The target is the dual-action ribosomal maturation protein DarP from Pseudomonadota, and the binder is a 64-residue minibinder aimed at a largely helical site on it.

Target sequence: MHKHEESEDSYFVSKSQRKRDMDALQDLGKKLTEYGPARLKKVPMSDNLREALVEMARLTANGARARQLQYIGKLMRSEEIGPIQAALDVIEGKSHAEVARMHRLEKLRERFLEDETMLTEIGNLYPAADLHRMRQLRRNAIKERSENKPPKAYREIFQILREMEEGGVATEHPHHHSEDDGHDHAGPHGE

Starting binder: SDEIRRQLARARWRKISAEEALSDLESEGGDGDDEFRQAVIAVLRSEIQELRAEIRRLERELAQ

The two are predicted to dock like this:
């Protein structure tokens, strides 16, 4: 004989099943907090839940965050879960695709630096490409690496290759402010 | 015809880069983010299949 914990509409739902359902709601609520409000703009949810997620993003103290997460979990009980999960699945799929494309473009950049003939291939495949600029960037990127300098040209090549692939047109001046991995202004024994 | 040939060469080029990226990810066994890495691997495999189909289609167009 299994015991029933209170639920508003269940007749013979086991205590174990109710706990799993509540844990799933809590987990989904926690997952929502991990995206940040900007990524969730198109996710369907109540105004109360959206405001709670914005407040969660502002909190820094662990106790306050834990209490807010519990509150978010309670709000999830009133949400239409199916549409929320479907929207998150789309976001997750786009994130995986974006990362896959980044890996592919990294391999393309490696070949561009290793194989001089690739400039000729780019000229044939992408008539709008600025080959003079790309040649200069290739030279600069190789020099930056040999001198252990910030990889400015190296990162710019990635952006140009990405844009070239997306539209078949390389841009002359991509503005790129993504993650900077220039981490060594000083030598290994910097003091 | 020239545009179709360029599309074919670009598709082949993209497929090579995707295969290289897939090979790197498959050889990097790690204890963190394994589930995420596997999802990215699945996307690359799907992309390679789509490119293979596109290449076949373009090859047929050139043969006509």
């Amino acid at each position: 004989m299994h015991k029933h914990e209170e639920s508003e509409d269940s007749y013979f739902v086991s205590k174990s099943q109710r706990k799993r359902d509540m844990d799933a709601l809590q987990d989904l609520g926690k997952k929502l907090t991990e995206y940040g409000p900007a990524r969730l703009k198109k996710v369907p949810m109540s105004d109360n839940l959206r405001e709670a997620l914005v407040e969660m993003a502002r909190l820094t103290a662990n106790g306050a965050r834990a209490r807010q997460l519990q509150y978010i979990g309670k709000l999830m009980r009133s949400e239409e879960i199916g549409p929320i999960q479907a929207a998150l699945d789309v976001i997750e799929g786009k994130s995986h695709a974006e990362v896959a494309r980044m890996h592919r473009l990294e391999k393309l950049r490696e070949r561009f630096l290793e194989d001089e003939t690739m400039l000729t291939e780019i000229g044939n495949l992408y008539p709008a490409a600025d080959l003079h600029r790309m040649r200069q960037l290739r030279r600069n990127a190789i020099k930056e690496r040999s001198e252990n300098k910030p990889p400015k040209a190296y990162r710019e090549i990635f952006q140009i290759l990405r844009e070239m692939e997306e539209g078949g047109v390389a841009t002359e001046h991509p503005h790129h402010h993504s993650e900077d991995d220039g981490h060594d202004h000083a030598g290994p024994h910097g003091e | 015809s020239d545009e179709i040939r360029r599309q074919l060469a670009r598709a082949r080029w993209r497929k090579i880069s995707a295969e290289e990226a897939l090979s790197d990810l498959e050889s990097e066994g790690g204890d963190g983010d394994d589930e995420f890495r596997q999802a990215v691997i699945a996307v690359l495999r799907s992309e390679i299949q789509e490119l293979r189909a596109e290449i076949r289609r373009l090859e047929r167009e050139l043969a006509q």

The site runs from His96 through the basic Arg104 and Lys107 to a hydrophobic patch around Leu108, Met118 and Leu125. Below, residues numbered up to 64 are the binder's, and all higher numbers are the target's. Every structure and outcome here is computed, not measured. Each variant is made from, and compared with, the best design so far, called the parent.

Problem: Binder residues Glu20 and Asp24 both lie against target Lys107, Asp24 through a salt bridge. What does E20Q/D24Y do?

Solution: Predicted binding is greatly reduced, and no reliable complex emerges. Removing both negative charges beside the lysine is a likely cause.

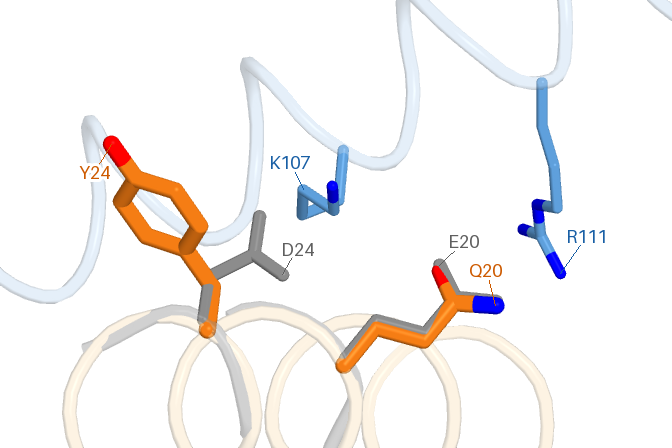
E20Q/D24Y overlaid on the parent's pose, with old side chains gray, new ones orange, and target Lys107 and Arg111 blue. These views use one predicted model apiece and draw its polar contacts as dashes; the discussion ignores those that don't recur across predictions.

Problem: Trp13 covers Leu108, Met118, Ile122, Leu125 and Tyr126 and hydrogen-bonds to Glu121, while Glu20 touches Lys107. How does W13R/E20A fare?

Solution: It is far less likely to bind, by the model, which cannot place it with confidence. A charged arginine probably suits the hydrophobic patch poorly, though losing Glu20 may also matter.

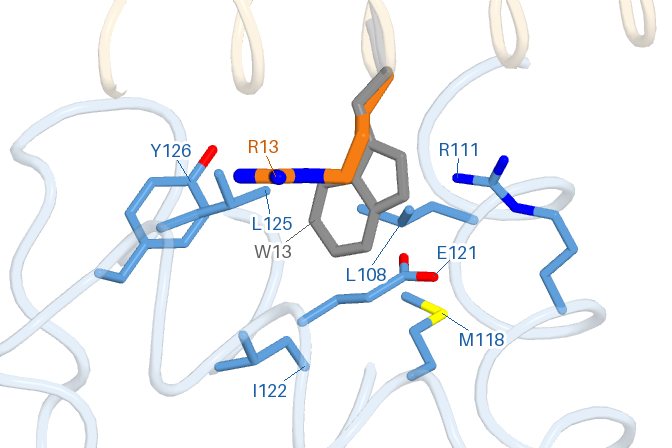
W13R overlaid on the parent's pose, near target Leu108, Met118, Glu121 and Leu125.

Problem: Next to Trp13, Arg14 forms a salt bridge with Glu165 but sits near the like-charged Arg104. What follows from W13M/R14F?

Solution: The pair is predicted to strengthen binding, and this variant becomes the parent. Met13 touches Leu108, Met118 and Leu125, and its backbone hydrogen-bonds to Arg111. Phe14 rests against Glu165, while Ala21 and Leu44 gain contact with Arg104. Keeping the patch covered while relieving charge repulsion may explain the gain.

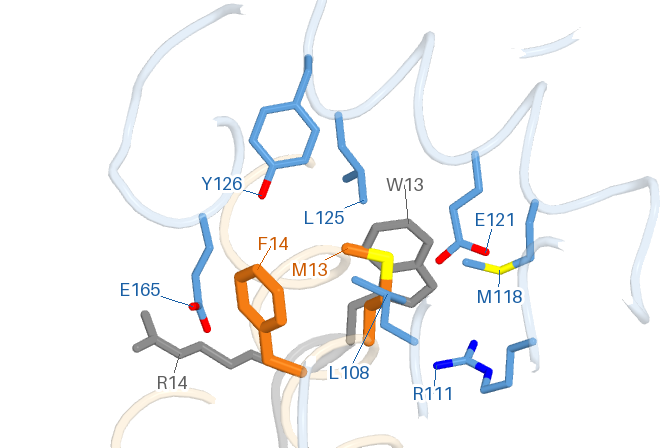
W13M/R14F with target Leu108, Arg111, Met118, Leu125 and Glu165.

Problem: In the first helix, Arg6 hydrogen-bonds to the Asn124 backbone and Ala18 touches Arg104. In the second, Val40 and Val43 sit on His96 and Ala100. What about R6F/A18V/V40T/V43M?

Solution: These mutations are expected to reduce affinity sharply, and the binder's position becomes uncertain. Phenylalanine cannot make arginine's hydrogen bond, threonine adds polarity, and the larger residues at 18 and 43 may crowd the interface. None can be singled out.

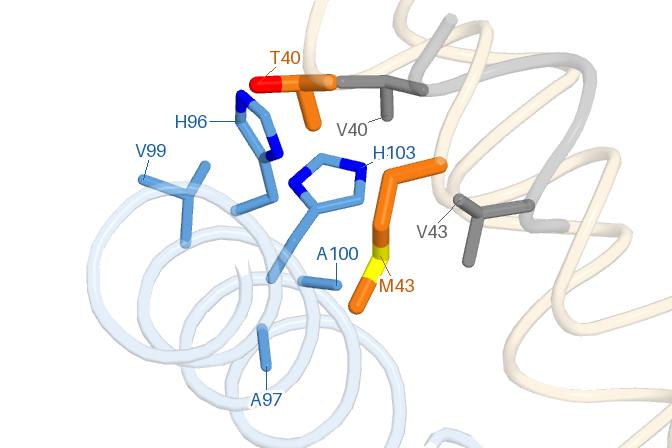
V40T/V43M with target His96, Ala97, Val99, Ala100 and His103.

Problem: Ala9 grazes Glu121 and Leu125, and Ala21 lies against His103 and Arg104. What happens with A9E/A21V?

Solution: Predicted binding is much reduced, with no dependable arrangement of the two proteins. Glu9 may repel Glu121, and branched Val21 may need more room than the target helix leaves.

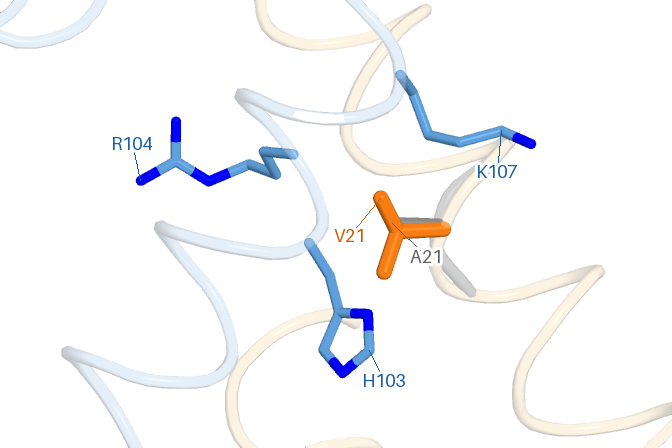
A21V overlaid on the parent's pose, near target His103, Arg104 and Lys107.

Problem: Ser17 hydrogen-bonds to Arg111, whereas Glu50, in the second helix, has no lasting target contact. What is the effect of S17T/E50A?

Solution: This variant is more likely to bind, by the model, and both mutations carry forward. Thr17 nestles against Lys107 and Leu108, and Glu20 gains a salt bridge to Arg111, although Met13 loses its hydrogen bond and Phe14 leaves Glu165. Threonine's extra methyl group plausibly improves packing, while Ala50 may stabilize its helix.

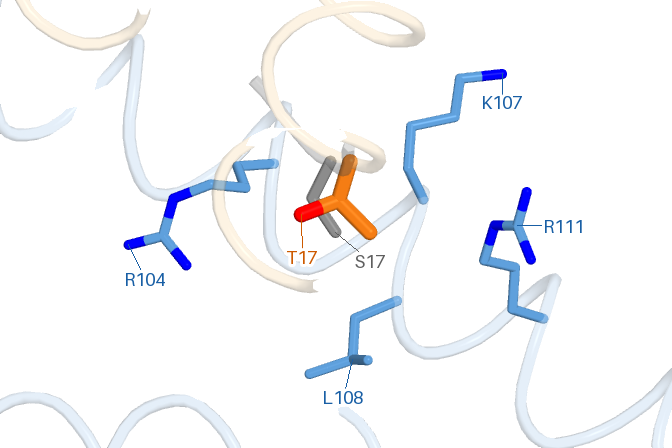
S17T with target Arg104, Lys107, Leu108 and Arg111.

Problem: Met13 occupies the hydrophobic patch, and Leu25 leans on His103. How does M13Y/L25T compare?

Solution: It is predicted to weaken binding severely, leaving no trustworthy pose. Size alone is an unlikely explanation, since tryptophan fits at 13 in the starting design. Tyrosine's hydroxyl may suit the patch poorly, or the shorter Thr25 may fail to cover His103.

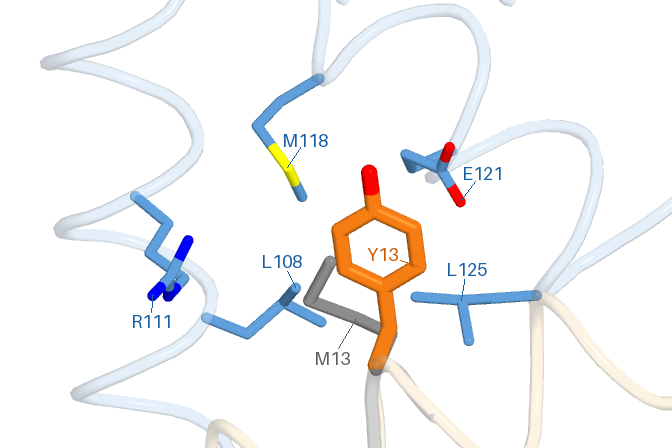
M13Y overlaid on the parent's pose, near target Leu108, Met118 and Leu125.

Problem: Glu20 pairs with Arg111, Glu28 has no regular partner, Ala39 touches His96, and Val43 meets His96, Ala97 and Ala100. What comes of E20A/E28D/A39Y/V43I?

Solution: The variant is much less likely to bind, by the model, and cannot be confidently positioned. Alanine cannot keep the Arg111 salt bridge, and added bulk near His96 may compound the loss.

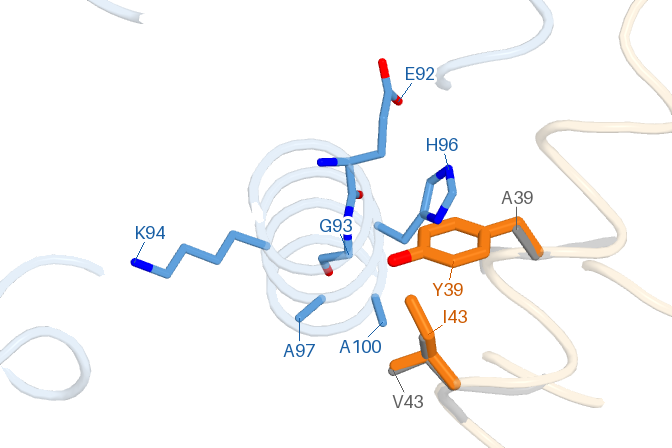
A39Y/V43I overlaid on the parent's pose, near target Lys94, His96, Ala97 and Ala100.

Problem: Met13 contacts Leu108, Met118 and Leu125, Ile16 brushes Arg111, Ala39 touches His96, and Glu54 makes no steady contact. What does M13L/I16V/A39G/E54R do?

Solution: The set is expected to enhance affinity and gives the next parent. Leu13 sits on Leu108 and Met118, Val16 settles against Arg111, Gly39 only skims His96, and Arg54 finds no partner. Arg6, Arg10 and Ala18 gain contacts with Leu125, Tyr126 and Arg104, respectively. More compact side chains may let the first helix seat closer, but no single mutation can be credited.

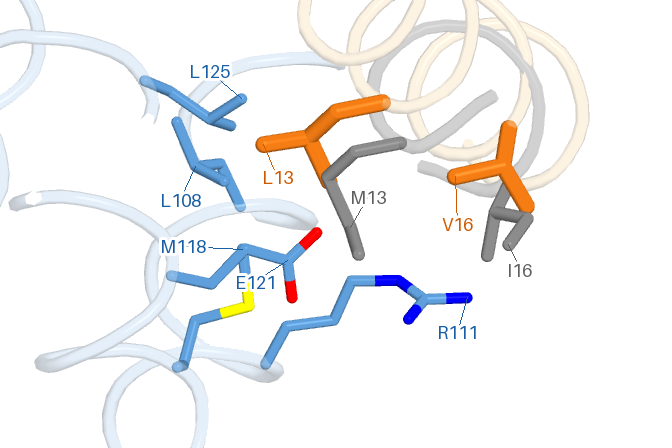
M13L/I16V with target Leu108, Arg111, Met118 and Leu125.

Problem: Ala18 lies against Arg104, and Arg54 has no consistent target contact. Where does A18V/R54Y lead?

Solution: Predicted binding is greatly reduced. Val18 still touches Arg104, Tyr54 remains unengaged, and Leu13 gains Leu125. However, Arg6 leaves Leu125, and Arg10 loses both Tyr126 and its hydrogen bond to the Leu125 backbone. Valine's bulk may lever the start of the helix away.

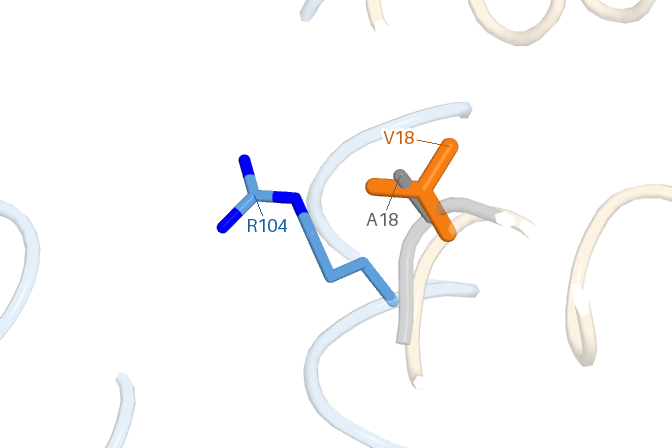
A18V with target Arg104.

Problem: Ala9 now rests on Leu125, and Leu44 on Ala100. How does A9V/L44F turn out?

Solution: The pair is predicted to weaken binding. Phe44 reaches His103 as well as Ala100, but the binder shifts, Val9 only brushes Glu121, and the newly gained contacts of Arg6, Arg10 and Ala18 disappear. The larger side chains probably disturb a close fit.

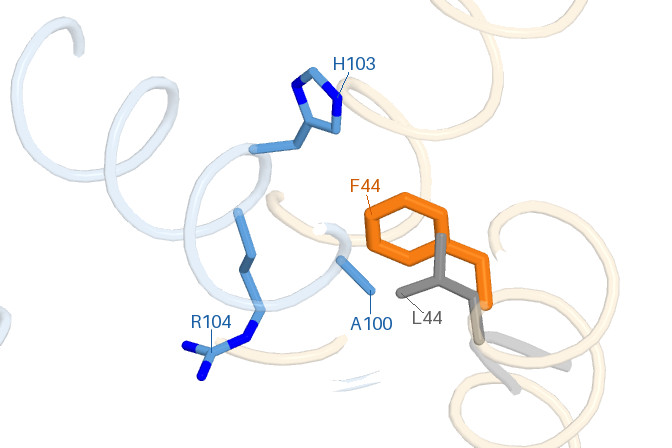
L44F with target Ala100, His103 and Arg104.

Problem: Arg6 hydrogen-bonds to the Asn124 backbone and lies along Leu125 and Pro127, while Arg54 is unpaired. What about R6I/R54H?

Solution: Predicted binding is essentially unchanged, so the parent stays. Ile6 makes only glancing contact with Asn124 and Leu125, and His54 makes none that lasts. This suggests that Arg6's hydrogen bond is dispensable.

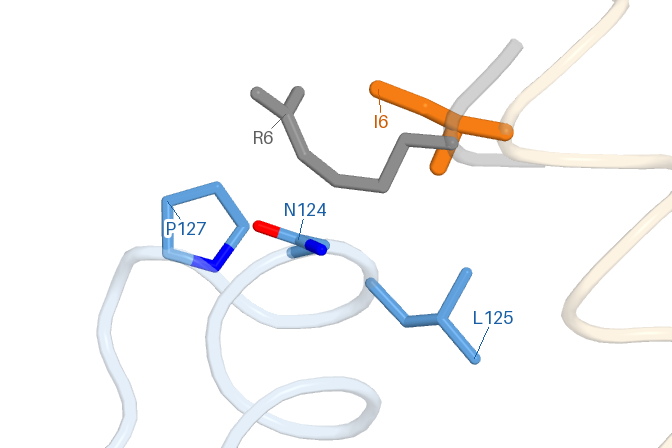
R6I with target Asn124, Leu125 and Pro127.

Problem: In the parent, Arg6 still reaches Asn124, and Asp24 keeps its salt bridge to Lys107. What does R6H/D24Y change?

Solution: It is expected to reduce affinity greatly. The binder shifts, His6 touches Asn124, and Tyr24 lies against Lys107 without pairing charges. Because position 6 tolerates isoleucine and both D24Y variants fare badly, the lost salt bridge is the likelier cause.

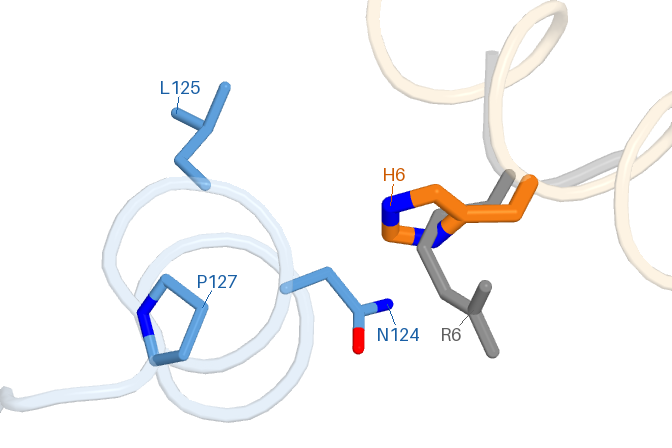
R6H with target Asn124, Leu125 and Pro127.

Problem: In the second helix, Phe36 spans Ser95, His96 and Val99, while Glu47 no longer contacts the target steadily. How does F36L/E47R fare?

Solution: It is less likely to bind, by the model. Leu36 scarcely reaches His96 and Val99, Arg47 finds no partner, and Arg10 loses its hydrogen bond to Leu125. Leucine probably covers this surface less well than an aromatic ring, and extra positive charge may be unwelcome near a basic site.

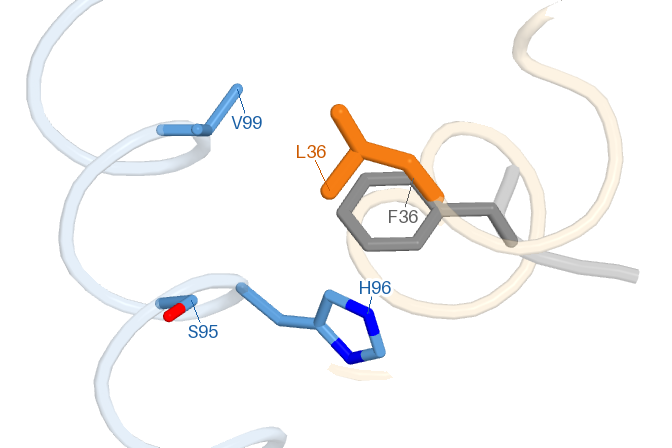
F36L with target Ser95, His96 and Val99.

Problem: Val16 contacts Arg111, and Leu25 contacts His103. What results from V16W/L25Y?

Solution: Predicted binding is reduced, despite new contacts. Trp16 spans Lys107 and Arg111, Tyr25 hydrogen-bonds to His103, and Glu47 pairs with Arg104. However, Thr17 loses Lys107 and Glu20 loses its Arg111 salt bridge, so tryptophan may displace interactions worth more than those gained.

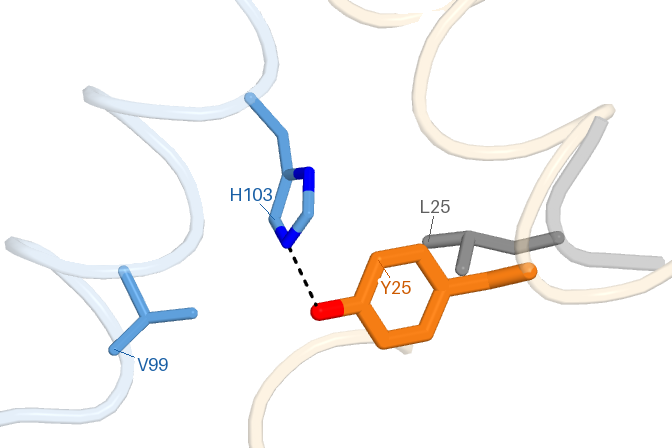
L25Y with target Val99 and His103.

The best design overall carries W13L/R14F/I16V/S17T/A39G/E50A/E54R. It is far more likely to bind than the starting design, by the model, and its interface is predicted with confidence.

Final binder: SDEIRRQLARARLFKVTAEEALSDLESEGGDGDDEFRQGVIAVLRSEIQALRARIRRLERELAQ

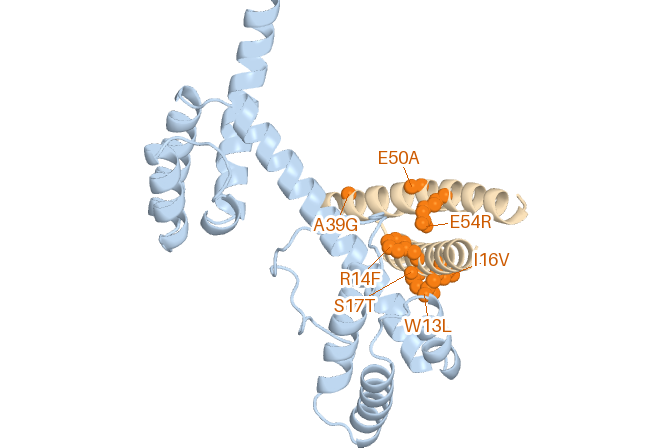
The final complex, with the target pale blue, the binder pale orange, and side chains that differ from the start as orange spheres.

Against DarP, the predictions favor a compact hydrophobic residue such as Leu13 on target Leu108 and Met118, an uncharged Phe14 beside Arg104, and modest side chains such as Val16 and Thr17 near Arg111 and Lys107. They also favor acids at 20 and 24, paired with Arg111 and Lys107, and Arg10 reaching the Leu125 backbone. Toward the other end of the site, Leu25 covers His103, while aromatic Phe36 and aliphatic Val40, Val43 and Leu44 cover the stretch from Ser95 to Ala100. Positions 6 and 54 appear to allow some variation.

The predictions argue against enlarging the alanines at 9, 18 and 21, placing a charged or hydroxyl-bearing side chain at 13, adding a large ring at 16 or 44, and removing either acid at 20 or 24. Because every variant combines mutations, each of these preferences remains an inference.